The target is a DUF4258 domain-containing protein from an Anaerolineae bacterium, possibly just one domain of it.

Target sequence: MTHIIRAHNIDYIVRVHALDNMRERFISDELVIKTLEEGELIEQAHGNDLCELHYFDDYFQEIVVIRVAVNEPQKAIITVIDDTRPKKE

Its modelled binding site spans helix, strand and loop, and is approached by a nanobody.

Starting nanobody: QVKLEESGGGLVQAGGSLRLSCAASGRTSGIKVMGWFRQTPGKERELVAAIYLYDGTTHYADSVKGRFTISRDNAKSTVYLQMNSLKPEDTAVYYCAAKVRGLRDNYWGPGTQVTVSS

Computed backbone of the complex, before any changes:
Amino acid sequence: MTHIIRAHNIDYIVRVHALDNMRERFISDELVIKTLEEGELIEQAHGNDLCELHYFDDYFQEIVVIRVAVNEPQKAIITVIDDTRPKKE
Amino acid sequence: QVKLEESGGGLVQAGGSLRLSCAASGRTSGIKVMGWFRQTPGKERELVAAIYLYDGTTHYADSVKGRFTISRDNAKSTVYLQMNSLKPEDTAVYYCAAKVRGLRDNYWGPGTQVTVSS
């Protein structure tokens, strides 16, 4: 079954690797959408855009860092990464 | 720091029900999400259900919607998976997982076998 995420009114096909990573890391579709719509474009290379979201989770008192790689010509989400750093004790 | 322990697996006929439990112990106050994954031999594990502990929001795989229910016991860090209308394709090892704030990797339980016979 093909998994699609709609962001910026564009339907992106989620590649298998990215979907597996989302599932492993408990990353929701909503967080991916937020990364694409509100995140910062930090890299463009070889047809891929890498977007990064930093947001403060007030309840857990942590900065959550999510990165999403999108191939814009193919409208495909290639990679989803939770890059949140460990909290210092 | 967090230890997860599943129970409730076993053998059941198609159409039957099982209830899985996952008890978390240790430093449980930082747990953000608990959920259930399942894995069959030769396949990657898949998310079955998750519950977000802040607000109780739940998520289900399409293949189990309407048949499985995830819930929690607020007094204990315990999460349940009620599995109804079981099918042979639900046969798998079921793993409990917990995402803890400040960590990338989940904590995982050792897994419990669920076998659904036709």

Numbering is sequential along each chain, not by an antibody scheme. The site includes target Arg23, Glu24 and Arg25 in a helix, target Phe26, Tyr59 and Phe60 in loops, and target Glu62 and Asp82 in strands. Residues not marked as the target's belong to the nanobody.

All structures, and all verdicts on whether a swap helps, harms or leaves binding alone, are computed rather than measured. Each candidate is built from and compared with the parent, the best design so far.

Problem: Tyr54 in CDR2 rests against target Tyr59. Lys99 in CDR3 touches target Phe26, hydrogen-bonds to the backbone of target Arg25 and pairs with target Asp82. What does Y54R/K99R do?

Solution: It ranks about the same, so the parent stays. Both arginines keep the old contacts, and Arg54 adds a salt bridge to target Asp57. However, Arg99 brings positive charge near target Arg25, and Arg45 loses its bridge to target Glu24, so gains and costs may cancel.

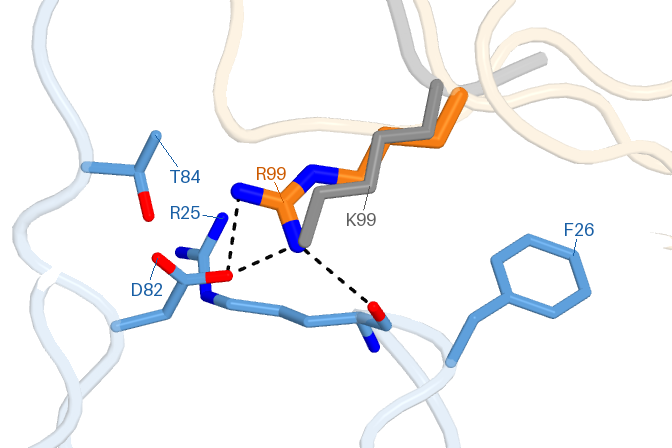
K99R beside target Arg25, Phe26 and Asp82, with the old side chain gray, the new one orange and target residues blue. Throughout, dashed lines are the polar contacts of just the one model drawn; the description keeps to bonds found in a majority of the models.

Problem: Tyr52 in CDR2 hydrogen-bonds to the backbone of target Phe26. How does Y52W fare?

Solution: This candidate ranks better and becomes the parent. Trp52 gives up the hydrogen bond but lies against target Phe26 and Ser28, suggesting that a broad ring is worth more here than a hydroxyl.

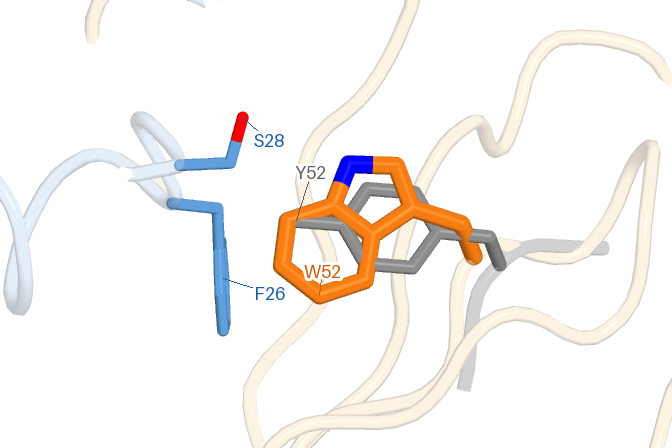
Y52W with target Phe26 and Ser28.

Problem: Ser29 in CDR1 grazes target Phe60. Arg101 in CDR3 contacts target Phe60 and Glu62, hydrogen-bonding to the former's backbone. What follows from S29D/R101A?

Solution: The pair is predicted to stabilize the complex and is carried forward. Asp29 remains peripheral, while Ala101 still meets target Phe60. Gly102 gains a backbone-to-backbone hydrogen bond with target Lys87, although Arg104 now sits near the like charge of target Arg25. A smaller residue may let CDR3 settle closer, but neither swap is tested alone.

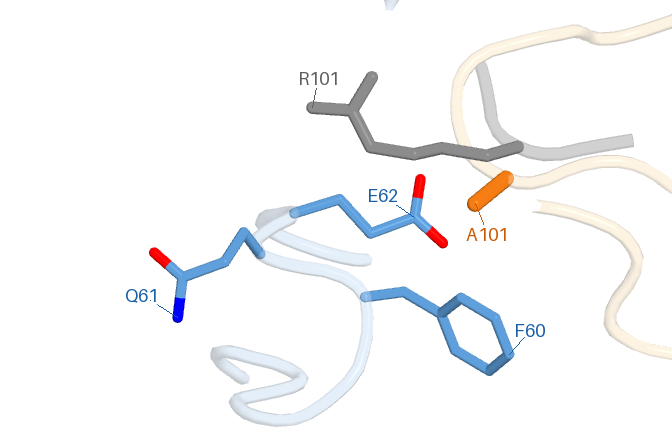
R101A with target Phe60, Gln61 and Glu62.

Problem: Lys32 in CDR1 leans on target Phe60 and forms a salt bridge with target Glu62, while Tyr54 touches target Tyr59. Where does K32R/Y54I rank?

Solution: It ranks worse and is dropped. Arg32 adds a bridge to target Asp57 and Ile54 reaches target Phe60, with the old contacts intact. These gains leave the decline unexplained.

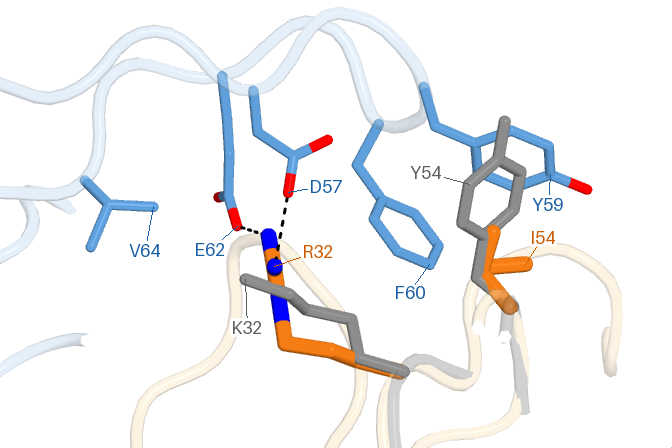
K32R/Y54I among target Asp57, Tyr59, Phe60 and Glu62.

Problem: Tyr54 adjoins target Tyr59, and the backbone of Gly102 hydrogen-bonds to target Glu62 and Lys87. What comes of Y54F/G102S?

Solution: The calculation disfavors it. Phe54 keeps its contact, while Ser102 adds a hydrogen bond to target Glu62 but loses the one to target Lys87. Glycine's flexibility may suit this loop, though the missing tyrosine hydroxyl could also matter.

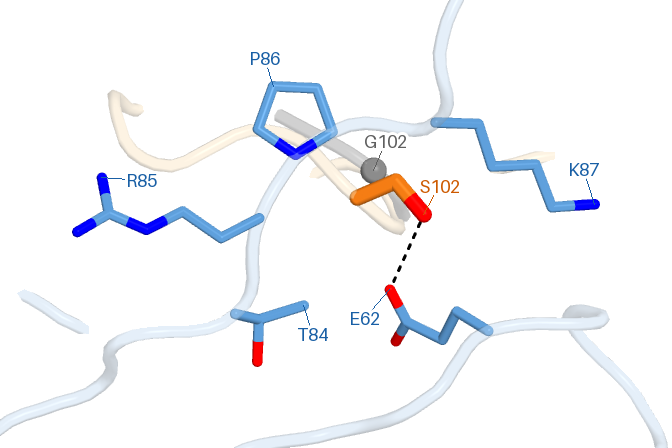
G102S near target Glu62, Pro86 and Lys87.

Problem: Asp29 only brushes target Phe60. Does D29Y change anything?

Solution: Yes, it gives a poorer predicted binder. Tyr29 hardly reaches target Phe60 either, and framework Asp62 gains a contact with target Met1. Neither observation explains the result.

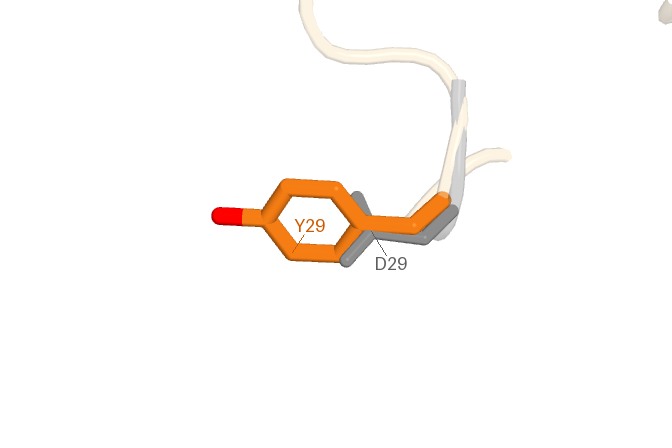
D29Y, with no target residue close enough to draw.

Problem: Tyr54 meets target Tyr59. Arg104 in CDR3 hydrogen-bonds through its backbone to target Arg25, with their positive charges close together. How does Y54F/R104P compare?

Solution: It ranks worse than the parent. Phe54 keeps its contact, and Pro104 retains the hydrogen bond without the charge conflict. Proline may constrain the loop unfavorably, but Y54F appears in an earlier losing pair too and could be responsible.

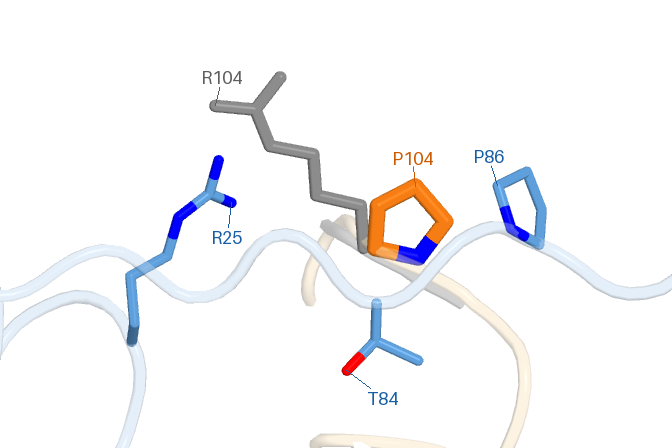
R104P beside target Arg25, Thr84 and Pro86.

Problem: Ala101 sits against target Phe60, while nearby Leu103 has no lasting target contact. What is the effect of A101P/L103R?

Solution: These swaps are predicted to destabilize the complex. Pro101 still touches target Phe60 and Arg103 finds no steady partner, so the contacts offer no explanation. Altered loop shape or charge might contribute.

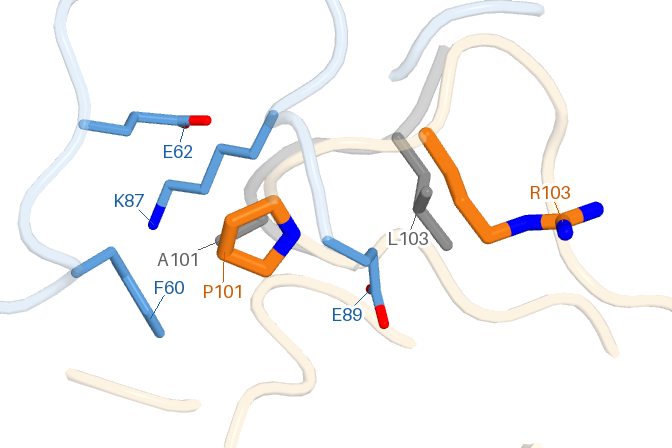
A101P/L103R with target Phe60, Glu62, Lys87 and Glu89.

Problem: Tyr54 contacts target Tyr59, and its CDR2 neighbor Asp55 has no regular partner on the target. How does Y54H/D55K turn out?

Solution: It is a better predicted binder and the new parent. His54 touches both target Tyr59 and Phe60, and Arg104's charge conflict with target Arg25 disappears. Lys55 makes no steady contact, but might complement the target's acidic residues from a distance. The credit cannot be divided between the swaps.

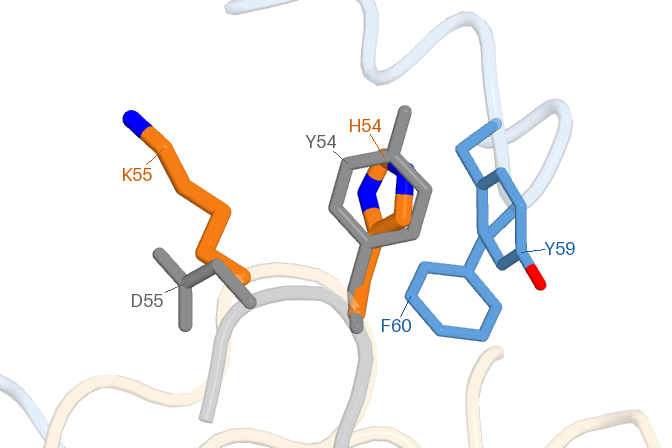
Y54H/D55K beside target Tyr59 and Phe60.

Problem: Asn106 in CDR3 hydrogen-bonds to the backbone of target Glu24 and touches target Phe26. What happens with N106D?

Solution: The candidate ranks worse. Asp106 loses both contacts and forms a salt bridge with target Arg25, while Asp105 loses its own. His59 gains contact with target Arg23, including a hydrogen bond, and Arg104 meets target Pro86. The likely cost is asparagine's amide, which can donate a hydrogen bond to a backbone carbonyl as charged aspartate cannot.

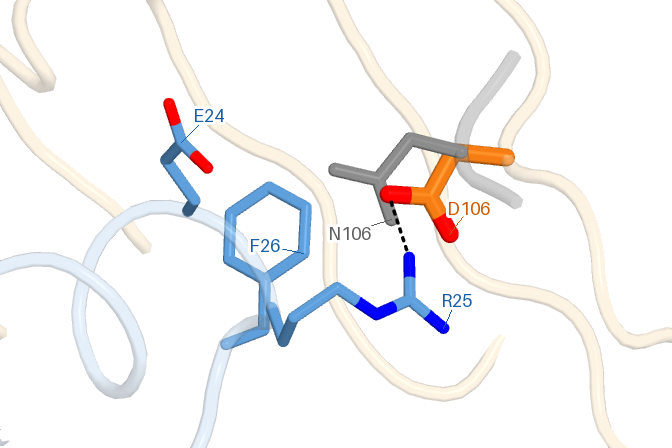
N106D with target Glu24, Arg25 and Phe26.

Problem: Ala101 touches target Phe60, and Asn106 engages target Glu24 and Phe26. What does the calculation make of A101T/N106K?

Solution: It strongly disfavors the pair. No reliable binding arrangement emerges, so new contacts cannot be read. Losing asparagine again is a plausible cause, though threonine may contribute.

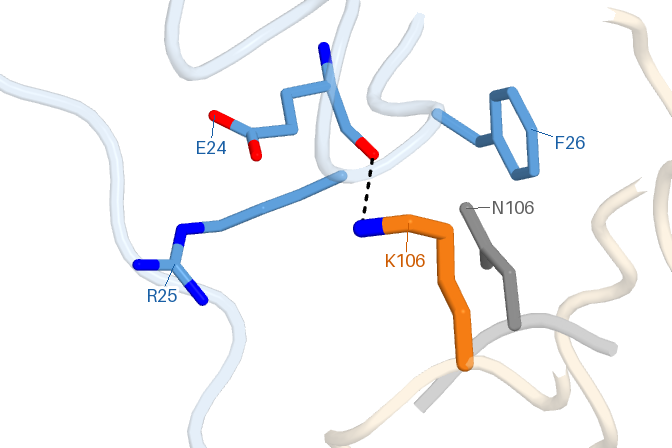
N106K with target Glu24, Arg25 and Phe26.

Problem: Gly35 in CDR1 lies at the edge of target Phe26, and His54 contacts target Tyr59 and Phe60. How does G35I/H54F do?

Solution: It ranks far worse, and the nanobody cannot be placed with confidence. Isoleucine may crowd the space around target Phe26, but phenylalanine at 54 has appeared only in losing pairs, so the cause is uncertain.

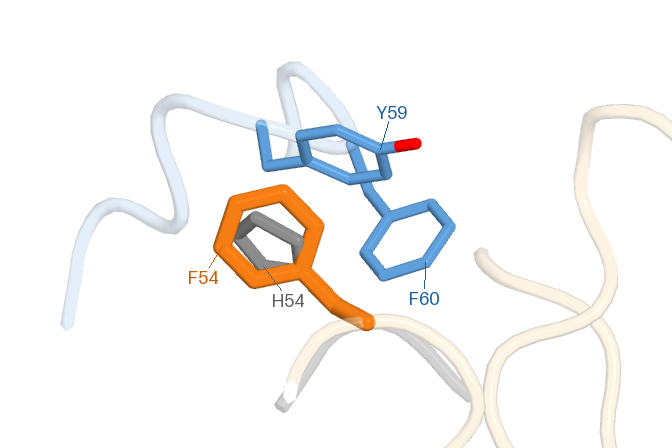
H54F laid onto the parent's pose, with target Tyr59 and Phe60.

Problem: Neither Thr58 in CDR2 nor Leu103 in CDR3 consistently touches the target. Does T58L/L103V matter?

Solution: The calculation favors it, and it becomes the parent. Neither new residue makes steady contact, so the interface does not explain the gain. An indirect effect on loop shape is possible.

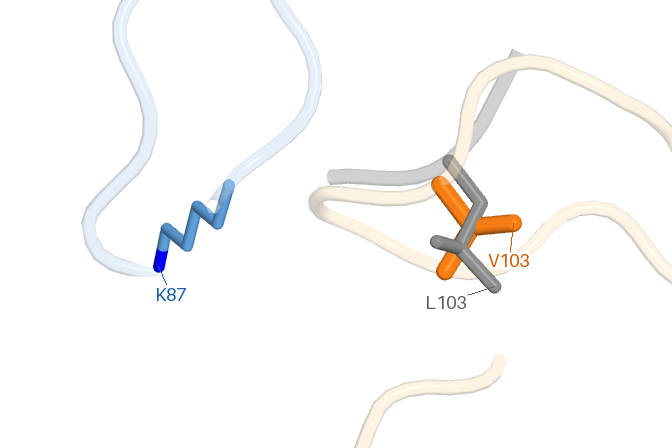
L103V near target Lys87.

Problem: The backbone of Arg104 bonds to target Arg25, while Asn106 contacts target Glu24 and Phe26. What results from R104W/N106W?

Solution: The result is a far poorer predicted binder with no dependable pose. Two bulky rings may not fit where CDR3 runs close to the target's backbone, and the Asn106 amide is again missing.

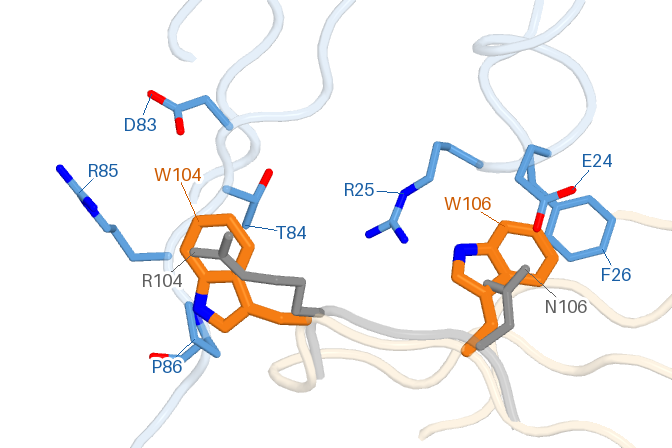
R104W/N106W laid onto the parent's pose, with target Glu24, Arg25, Phe26 and Asp83 through Pro86.

Problem: His54 rests on target Tyr59 and Phe60, and Ala97 in CDR3 touches target Phe26. How is H54V/A97L judged?

Solution: It is predicted to destabilize the complex greatly, leaving no trustworthy placement. Leucine could occupy room that target Phe26 needs, although the loss of histidine cannot be excluded as a cause.

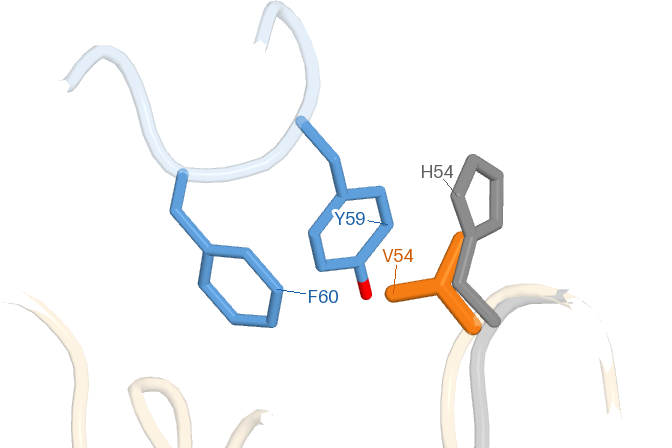
H54V with target Tyr59 and Phe60.

Problem: Ile31 in CDR1 skims target Phe60, while Ala101 sits against it. Where does I31H/A101F land?

Solution: It ranks far worse. His31 stays marginal, and Phe101 touches target Phe60, Glu62 and Lys87. Meanwhile Gly102 loses its hydrogen bond to target Glu62, His54 leaves target Phe60, and Arg27 loses a salt bridge to target Glu89. The large ring may win its contacts by displacing others.

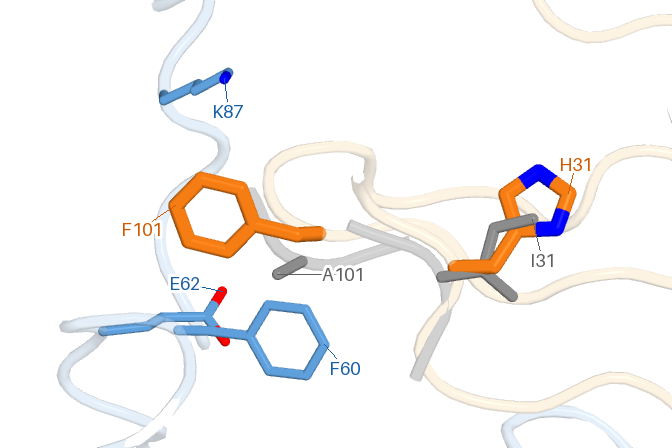
I31H/A101F among target Phe60, Glu62 and Lys87.

Problem: Gly30 in CDR1 scarcely reaches target Phe60, and Ala50 in CDR2 contacts target Phe26. What about G30S/A50F?

Solution: This candidate is strongly disfavored. Ser30 remains peripheral and Phe50 touches target Phe26, but Trp52 loses that ring, Phe37 loses target Glu24 and Arg27 loses target Glu89. Lys99 presses against the like-charged target Arg25, though Arg104 gains a bridge to target Asp83. Crowding at position 50 is the likelier cause.

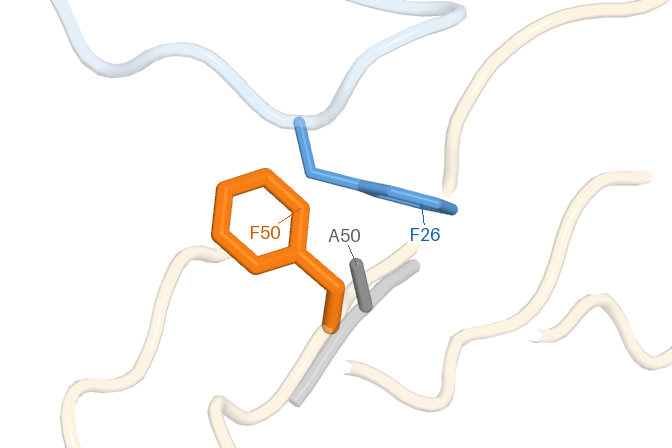
A50F beside target Phe26.

Problem: Trp52 lies against target Phe26 and Ser28. What does W52N do?

Solution: It makes a poorer predicted binder. Asn52 has no stable target contact, and Arg27's bridge to target Glu89 goes too. Together with Y52W, this suggests that a large aromatic surface suits the position.

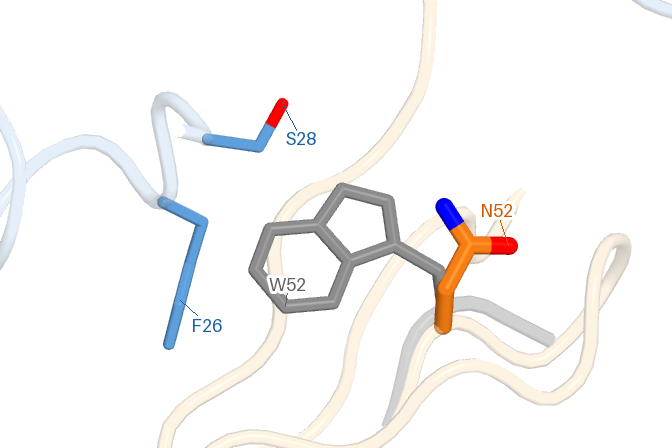
W52N with target Phe26 and Ser28.

Problem: Asp29 makes only glancing contact with target Phe60. How does D29I rank?

Solution: It comes out about level, and the parent stays. Ile29 is just as peripheral. Negative charge therefore seems unnecessary here, although the tyrosine result shows that not every replacement is tolerated.

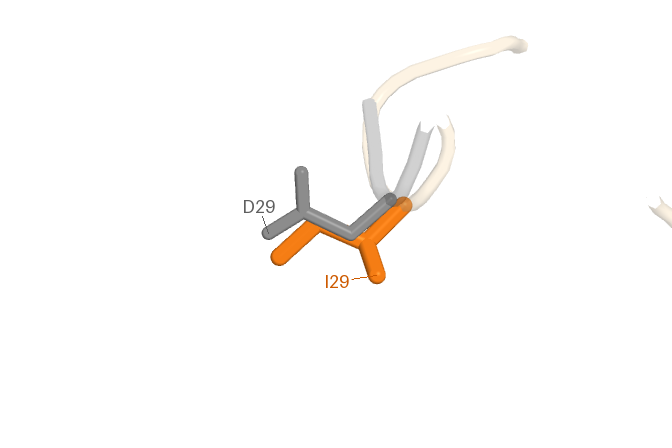
D29I, with no target residue near enough to draw.

The best design carries S29D/Y52W/Y54H/D55K/T58L/R101A/L103V. It ranks far better than the start and has a confidently predicted interface.

Final nanobody: QVKLEESGGGLVQAGGSLRLSCAASGRTDGIKVMGWFRQTPGKERELVAAIWLHKGTLHYADSVKGRFTISRDNAKSTVYLQMNSLKPEDTAVYYCAAKVAGVRDNYWGPGTQVTVSS

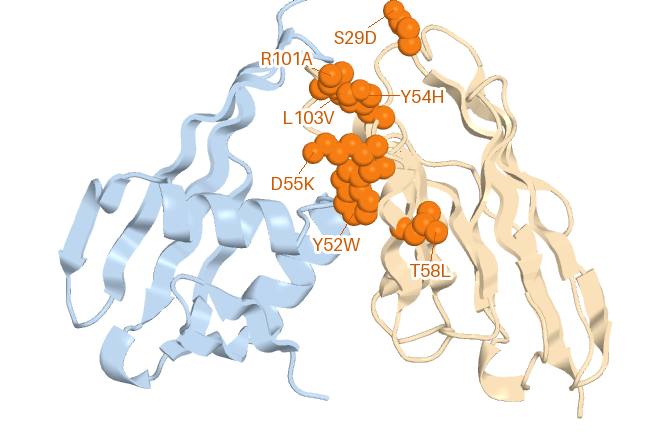
The final complex, with the target pale blue, the nanobody pale orange and side chains that differ from the start as orange spheres.

The predictions favor a binder that surrounds target Phe26 without crowding it. Val33, Phe37 and a large aromatic at 52 supply surface, while Ala50, Ala97 and probably Gly35 leave room. At target Tyr59 and Phe60, the favored combination has histidine at 54, lysine at 32 and a small alanine at 101.

Around these rings, the favored design uses specific polar partners. Lys32, Arg45, Lys99 and Arg27 pair with target Glu62, Glu24, Asp82 and Glu89 respectively, and Asp105 pairs with target Arg25. The neutral amide of Asn106 bonds to the backbone of target Glu24, and the backbones of Gly102 and Arg104 help anchor CDR3.

The calculations argue against replacing Asn106 or shrinking Trp52. With less certainty, because the swaps come in pairs, they also disfavor bulk at 35, 50, 97 and 101, phenylalanine at 54, serine at 102 and proline at 101 or 104. An added salt bridge or contact does not by itself improve predicted binding, especially when existing interactions are lost along the way.